# A nanobody against a bacterial toxin

The surface this nanobody covers runs from an aromatic stretch of helix onto neighbouring strands, where hydrophobic and charged side chains lie close together. It belongs to a bacterial toxin, possibly just one domain of it.

Target: MKVHKSALKHGIPEEDSIYAATWALWIEDLDEDSPARQLRLGFDQSGRLLEIVLLVFDSGNELIIHSMKARPHMKNLLP

Starting nanobody: EVQLVESGGGLVQTGGSLRLSCTASGSFSFDGVVGWYRQVPGTQYELVAGITSSGSIDYEDSVKGRFTISRDNAKNTLYLQMNSLKPEDTGMYYCAGRGPYRRKVSWGQGTQVTVSS

The predicted pose of the binder on its target:
């Protein structure tokens, strides 16, 4: 799992984005194309909920392209 | 239909031990990304311990050396051995996971752990 430069624009460190995406509590496919786009919601190590978009390639490789502090209403997607 | 069921919670004194179990039914298997989460009242969910599809294990810093996550794929069961329990470990413990090719995260209903002083 790698982080694209575009995912740094909201000041989320790469390691926090990888952690939240790896242990995500919510995963939703945004489209059915290739590479697939996924929305993930997960907590970073400091307890912030992150809203993450990543690409899943046919090889199984994953690239995070967006990472930010999740909007408040996104908490409603969690169990 | 996937169903995860936690068990093994309860009331225990400081310094005690508990072993949590999570059994899956249906087509779910614990060979993906799986873990134990907890929620202490007034806080966010936190990962206590997790296993990735590659078998890498991660622990929350405050539980390292005290808790051990394991899985038994033959019994389709995920375990959390909790030793040297502290009042700070009190909370609702949830089993959660997804298969390596499954995108939906499955959660259990939780099991209460209460550690008295």
């Amino acid at each position: 799992m790698k982080v694209h430069k575009s995912a740094l624009k909201h000041g989320i460190p790469e390691e926090d984005s990888i952690y939240a995406a790896t242990w995500a509590l919510w995963i939703e496919d945004l489209d059915e194309d290739s590479p697939a786009r996924q929305l993930r919601l997960g907590f970073d190590q400091s307890g912030r909920l992150l809203e993450i978009v990543l690409l899943v390639f046919d090889s199984g490789n994953e690239l995070i392209i967006h990472s930010m502090k999740a909007r408040p209403h996104m908490k409603n997607l969690l169990p | 239909e996937v169903q995860l069921v936690e068990s093994g919670g309860g009331l225990v004194q400081t310094g005690g031990s508990l072993r949590l179990s999570c059994t899956a039914s249906g087509s779910f298997s614990f060979d993906g990304v799986v873990g134990w989460y907890r929620q202490v009242p007034g806080t966010q969910y936190e990962l206590v311990a997790g296993i990735t599809s590659s078998g890498s294990i991660d622990y929350e810093d405050s539980v390292k050396g005290r808790f051990t996550i394991s899985r038994d794929n033959a019994k389709n069961t995920l375990y959390l051995q909790m030793n040297s329990l502290k009042p700070e470990d009190t909370g609702m413990y949830y089993c959660a996971g997804r298969g390596p090719y499954r995108r939906k995260v499955s959660w259990g209903q939780g099991t209460q752990v209460t550690v008295s002083s």

Nothing here is measured: the structures are computed, and every verdict on binding is inferred from them. Numbering is sequential along each chain, not by an antibody scheme. Each round changes residues of the binder, starting from the parent, the best design so far.

## CDR2 and the target helix

Round 1. What does S29T/V34A/T52I/D58E do? Binder T52 rests against target W23, V34 grazes it, D58 grazes target Y19 and W23, and S29 has no steady partner.

Prediction: the effect is about neutral, and the parent stays. I52 still meets W23, and the longer E58 lies against both aromatic rings, without net benefit in this combination.

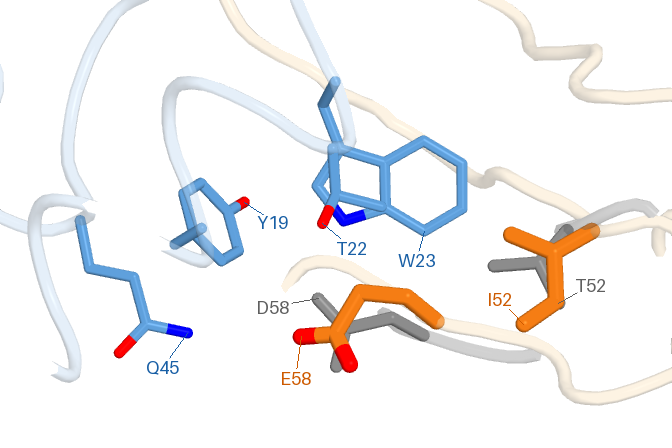
D58E and T52I near target Y19 and W23, with old side chains gray, new ones orange and target residues blue. Only one of the repeated predictions is pictured each time, with dashes for its possible hydrogen bonds; the discussion ignores those that don't recur across predictions.

Round 2. How does G50W/R103Q fare? G50 lightly touches target W23, while R103 forms a salt bridge with target D29.

Prediction: it comes out behind, with no reliable binding pose. Tryptophan may crowd W23, and glutamine gives up the charge pairing; either could matter.

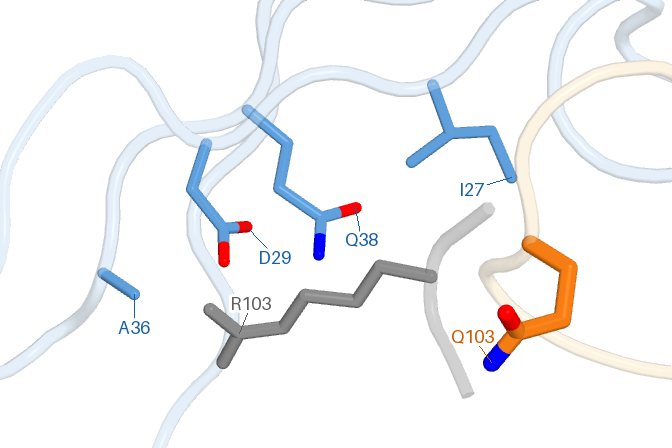
R103Q near target I27, D29 and Q38.

Round 3. What about V33P/G50L/D58E/R98F? V33 sits against target W23, which G50 and D58 only brush. R98 lies on target I27, near the like charge of target R40.

Prediction: the variant underperforms in silico and cannot be placed confidently. Leucine may crowd the helix, or proline may distort CDR1.

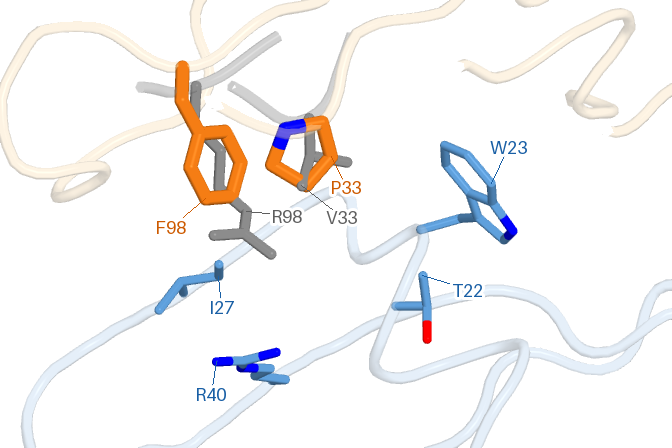
R98F and V33P near target W23, I27 and R40, overlaid on the parent's pose.

Round 4. How does G50E/D58Y compare? Both old residues skim target W23, and D58 also skims target Y19.

Prediction: the effect is negative, and the pose is uncertain. Position 50 has now taken aromatic, aliphatic and acidic side chains, suggesting a shortage of room, though it never changes alone.

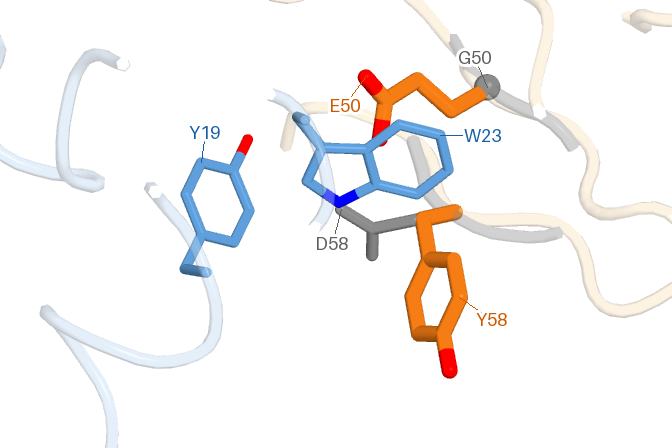
D58Y and G50E near target Y19 and W23, overlaid on the parent's pose.

Round 5. What follows from V33Y/G50L/R98Q/R103K? V33 and, faintly, G50 meet target W23; R98 contacts target I27, and R103 pairs with target D29.

Prediction: this design falls behind, with no dependable placement. Lysine preserves the charge, so added bulk around W23 is a plausible suspect.

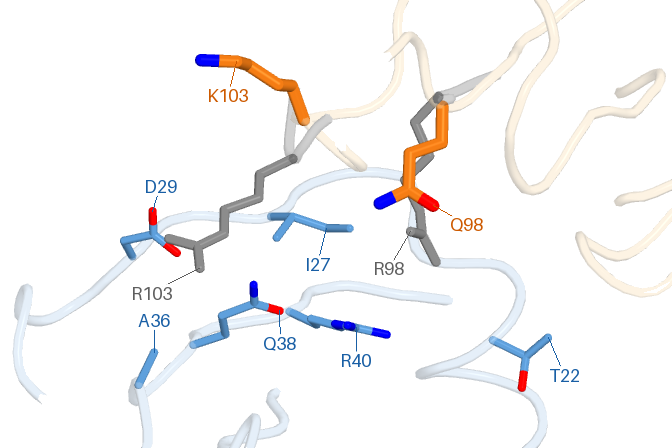
R103K and R98Q near target I27, D29 and R40, overlaid on the parent's pose.

Round 6. And G50Y/D58I/V105M? G50 and D58 sit at the fringe of target W23, while V105 nestles against target L25 and I27.

Prediction: it underperforms, again without a settled pose. Tyrosine may crowd the helix, or methionine may fit the strand poorly. The starting design remains the parent.

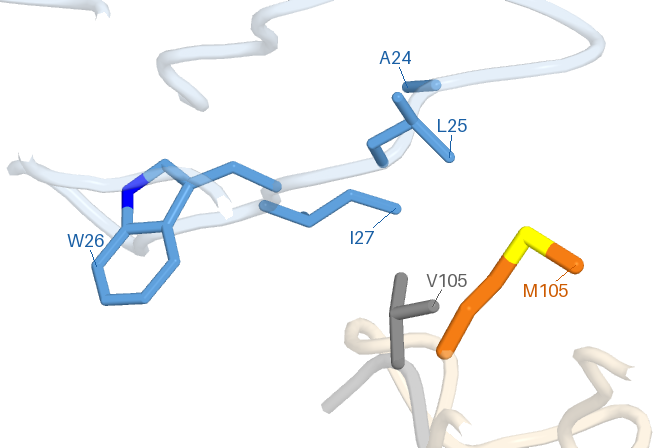
V105M near target L25, W26 and I27, overlaid on the parent's pose.

## CDR3 and the target strand

Round 7. What happens with D58E/R103N/K104R? D58 brushes target Y19 and W23, R103 holds the salt bridge to target D29, and K104 has no steady contact.

Prediction: the variant comes out far ahead and becomes the parent. E58 rests on both rings, N103 hydrogen-bonds to D29, and R104 grazes target I27. Glutamate's extra methylene may help it reach the aromatics, but round 1 includes D58E without a gain, so the credit stays with the combination.

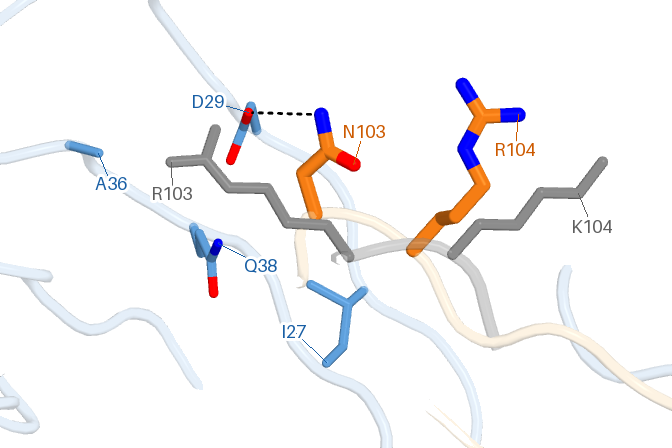
R103N and K104R near target I27, D29 and Q38.

Round 8. Where does E58V/R98I/N103V lead? E58 covers target Y19 and W23, and N103 hydrogen-bonds to target D29. R98 touches target I27 and hydrogen-bonds to the backbone of target T22.

Prediction: the effect is strongly negative, with no trustworthy pose. Valine has neither the reach of E58 nor the polar group of N103, which may explain the loss.

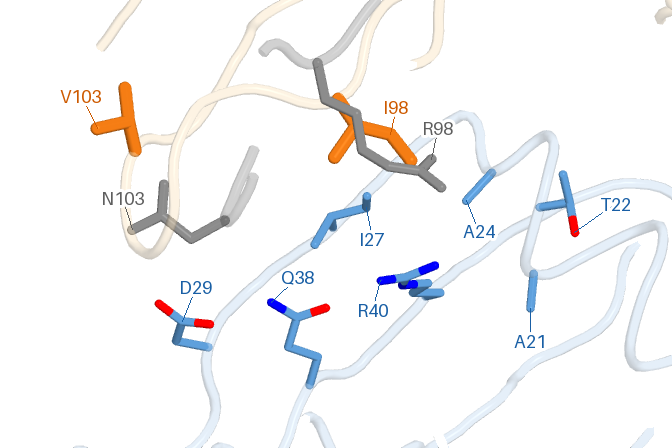
R98I and N103V near target T22, I27, D29 and R40.

Round 9. What of N103H/V105A? N103 bonds to target D29, and V105 now lies along target L25, W26 and I27.

Prediction: it lands far behind, and its placement is unresolved. Alanine probably leaves the hydrophobic strand poorly covered, though histidine may contribute.

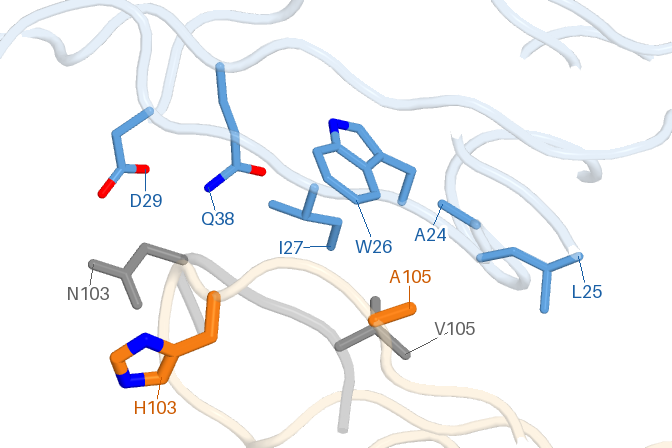
V105A and N103H near target L25, I27 and D29.

Round 10. How does S29T/R98I fare? S29 has no steady partner. R98 contacts target I27 and the target T22 backbone, close to target R40.

Prediction: it outperforms the parent and replaces it. I98 keeps the I27 contact but loses the hydrogen bond, while T29 stays off the interface. Elsewhere, binder Q44 gains a hydrogen bond to the backbone of target G47, and binder Y45 leaves target F43. Isoleucine plausibly suits I27 while removing repulsion from R40, which suggests that round 8's loss comes from its other changes.

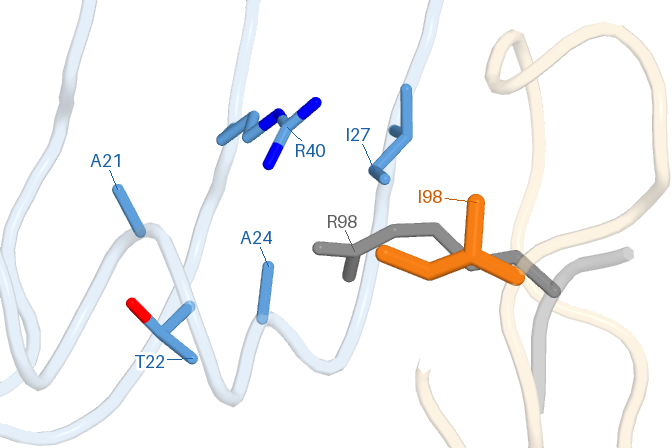
R98I near target T22, I27 and R40.

## Around target W23 and I27

Round 11. What does V33T/G50P/T52A/E58Q do? V33 and T52 flank target W23, G50 brushes it, and E58 lies against both it and target Y19.

Prediction: the variant underperforms by a wide margin. T33, P50 and A52 all meet W23, and binder L47 gains contact with Y19, but Q58 only skims the rings. That looser fit, or strain from proline, could be responsible.

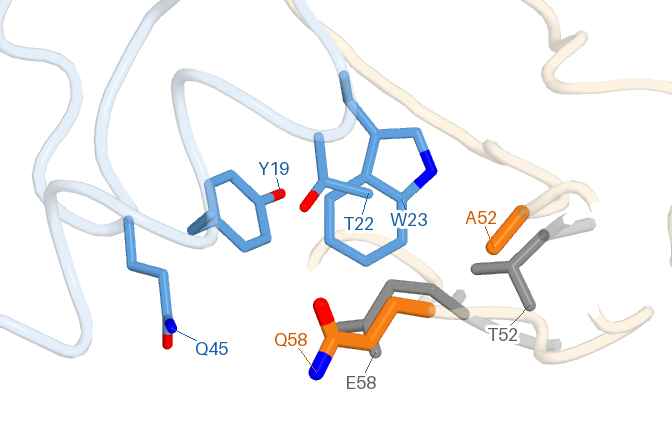
E58Q and T52A near target Y19 and W23.

Round 12. What about I51L/I98F? I51 grazes target W23, and I98 leans on target I27.

Prediction: the effect is strongly negative. Both new residues keep those contacts, and binder Y45 regains target F43, so the contacts do not explain the drop. Side-chain shape may matter at either position.

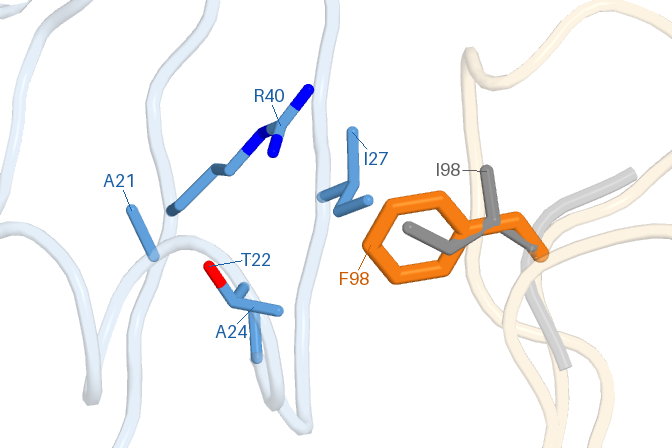
I98F near target T22, I27 and R40.

## The strand from target L25 to D29

Round 13. How does N103Y/V105I compare? In this parent, N103 only brushes target I27, E28, D29 and Q38, while V105 covers target L25, W26 and I27.

Prediction: it comes out well behind. Y103 presses against D29 and I105 keeps the strand contacts, but binder Q44 loses its bond to target G47. The larger side chains may shift the whole binder.

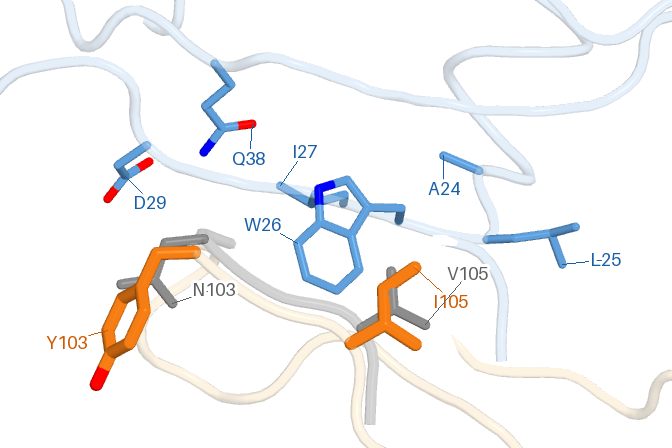
V105I and N103Y near target L25, I27 and D29.

Round 14. And N103L/V105M? N103 again starts in light contact around target D29, with V105 on the hydrophobic strand.

Prediction: the design underperforms badly, with no convincing pose. Leucine offers the acid no polar partner, and methionine may be too long for valine's place.

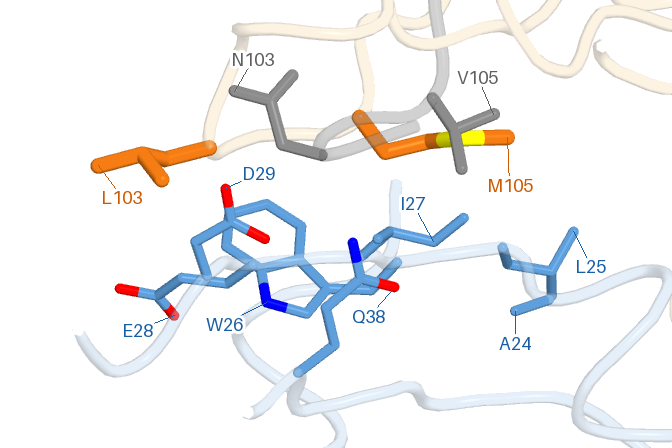
V105M and N103L near target L25, I27 and D29.

Round 15. What follows from G50V/V105Y? G50 skims target W23, and V105 rests on target L25, W26 and I27.

Prediction: a large negative effect, and the binder cannot be placed reliably. Both changes add bulk where space is probably limited.

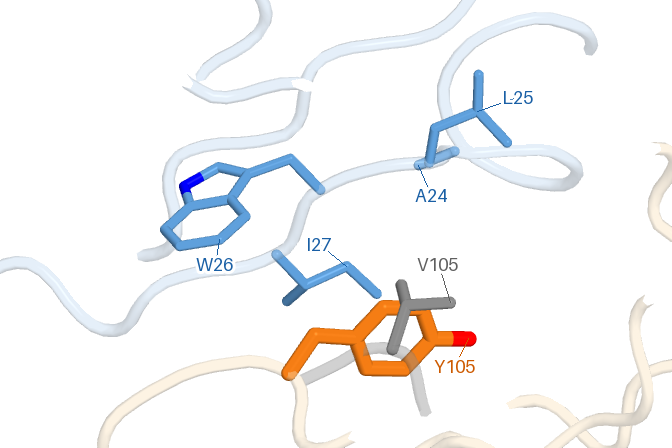
V105Y near target L25, W26 and I27.

Round 16. What does V34S/I57L/Y101D/N103R do? V34 grazes target W23, I57 and Y101 have no steady partners, and N103 lightly touches target D29 and its neighbours.

Prediction: the variant comes out ahead and is carried forward. R103 restores the salt bridge to D29, while S34 still only grazes W23, and L57 and D101 make no steady contact. The charge pair is the likeliest reason, though it is not tested alone.

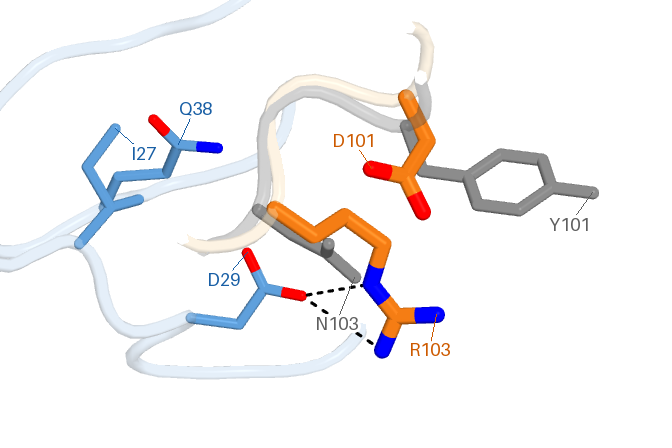
N103R and Y101D near target I27, D29 and Q38.

## The whole interface

The round 16 design is the best overall, far ahead of the start in the prediction and with a confidently modelled interface. It carries S29T/V34S/I57L/D58E/R98I/Y101D/K104R, with position 103 back at arginine.

Final nanobody: EVQLVESGGGLVQTGGSLRLSCTASGSFTFDGVSGWYRQVPGTQYELVAGITSSGSLEYEDSVKGRFTISRDNAKNTLYLQMNSLKPEDTGMYYCAGIGPDRRRVSWGQGTQVTVSS

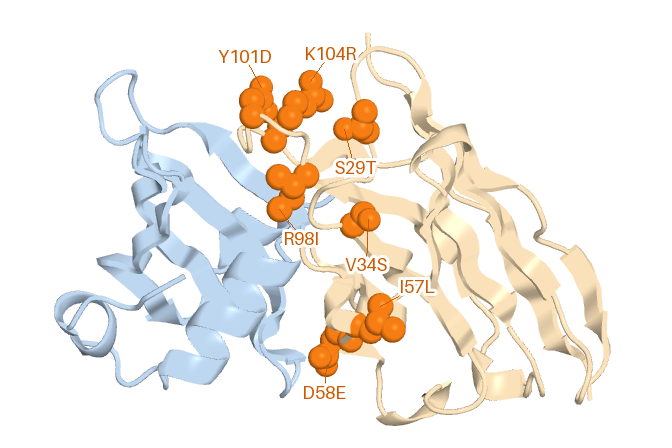
The final complex, target pale blue and binder pale orange, with side chains that differ from the start as orange spheres.

What does this target want? The predictions favor a close fit around target W23, supplied by binder V33, L47 and T52, with glycine at 50 and a glutamate at 58 that also reaches target Y19. Along target L25 to I27, they favor compact aliphatic side chains, isoleucine at 98 and valine at 105. Target D29 is best matched by arginine or asparagine at 103, and in the final model binder R102 pairs with target E62.

The framework carries much of the rest: binder Y37, Y45 and W107 lie against target L25 and hydrogen-bond to the target backbone, while Q44 meets target F43 and G47.

Although changes always come in groups, the predictions argue against replacing G50 or V105, placing hydrophobic or aromatic residues at 103, and leaving a positive charge or an aromatic ring at 98.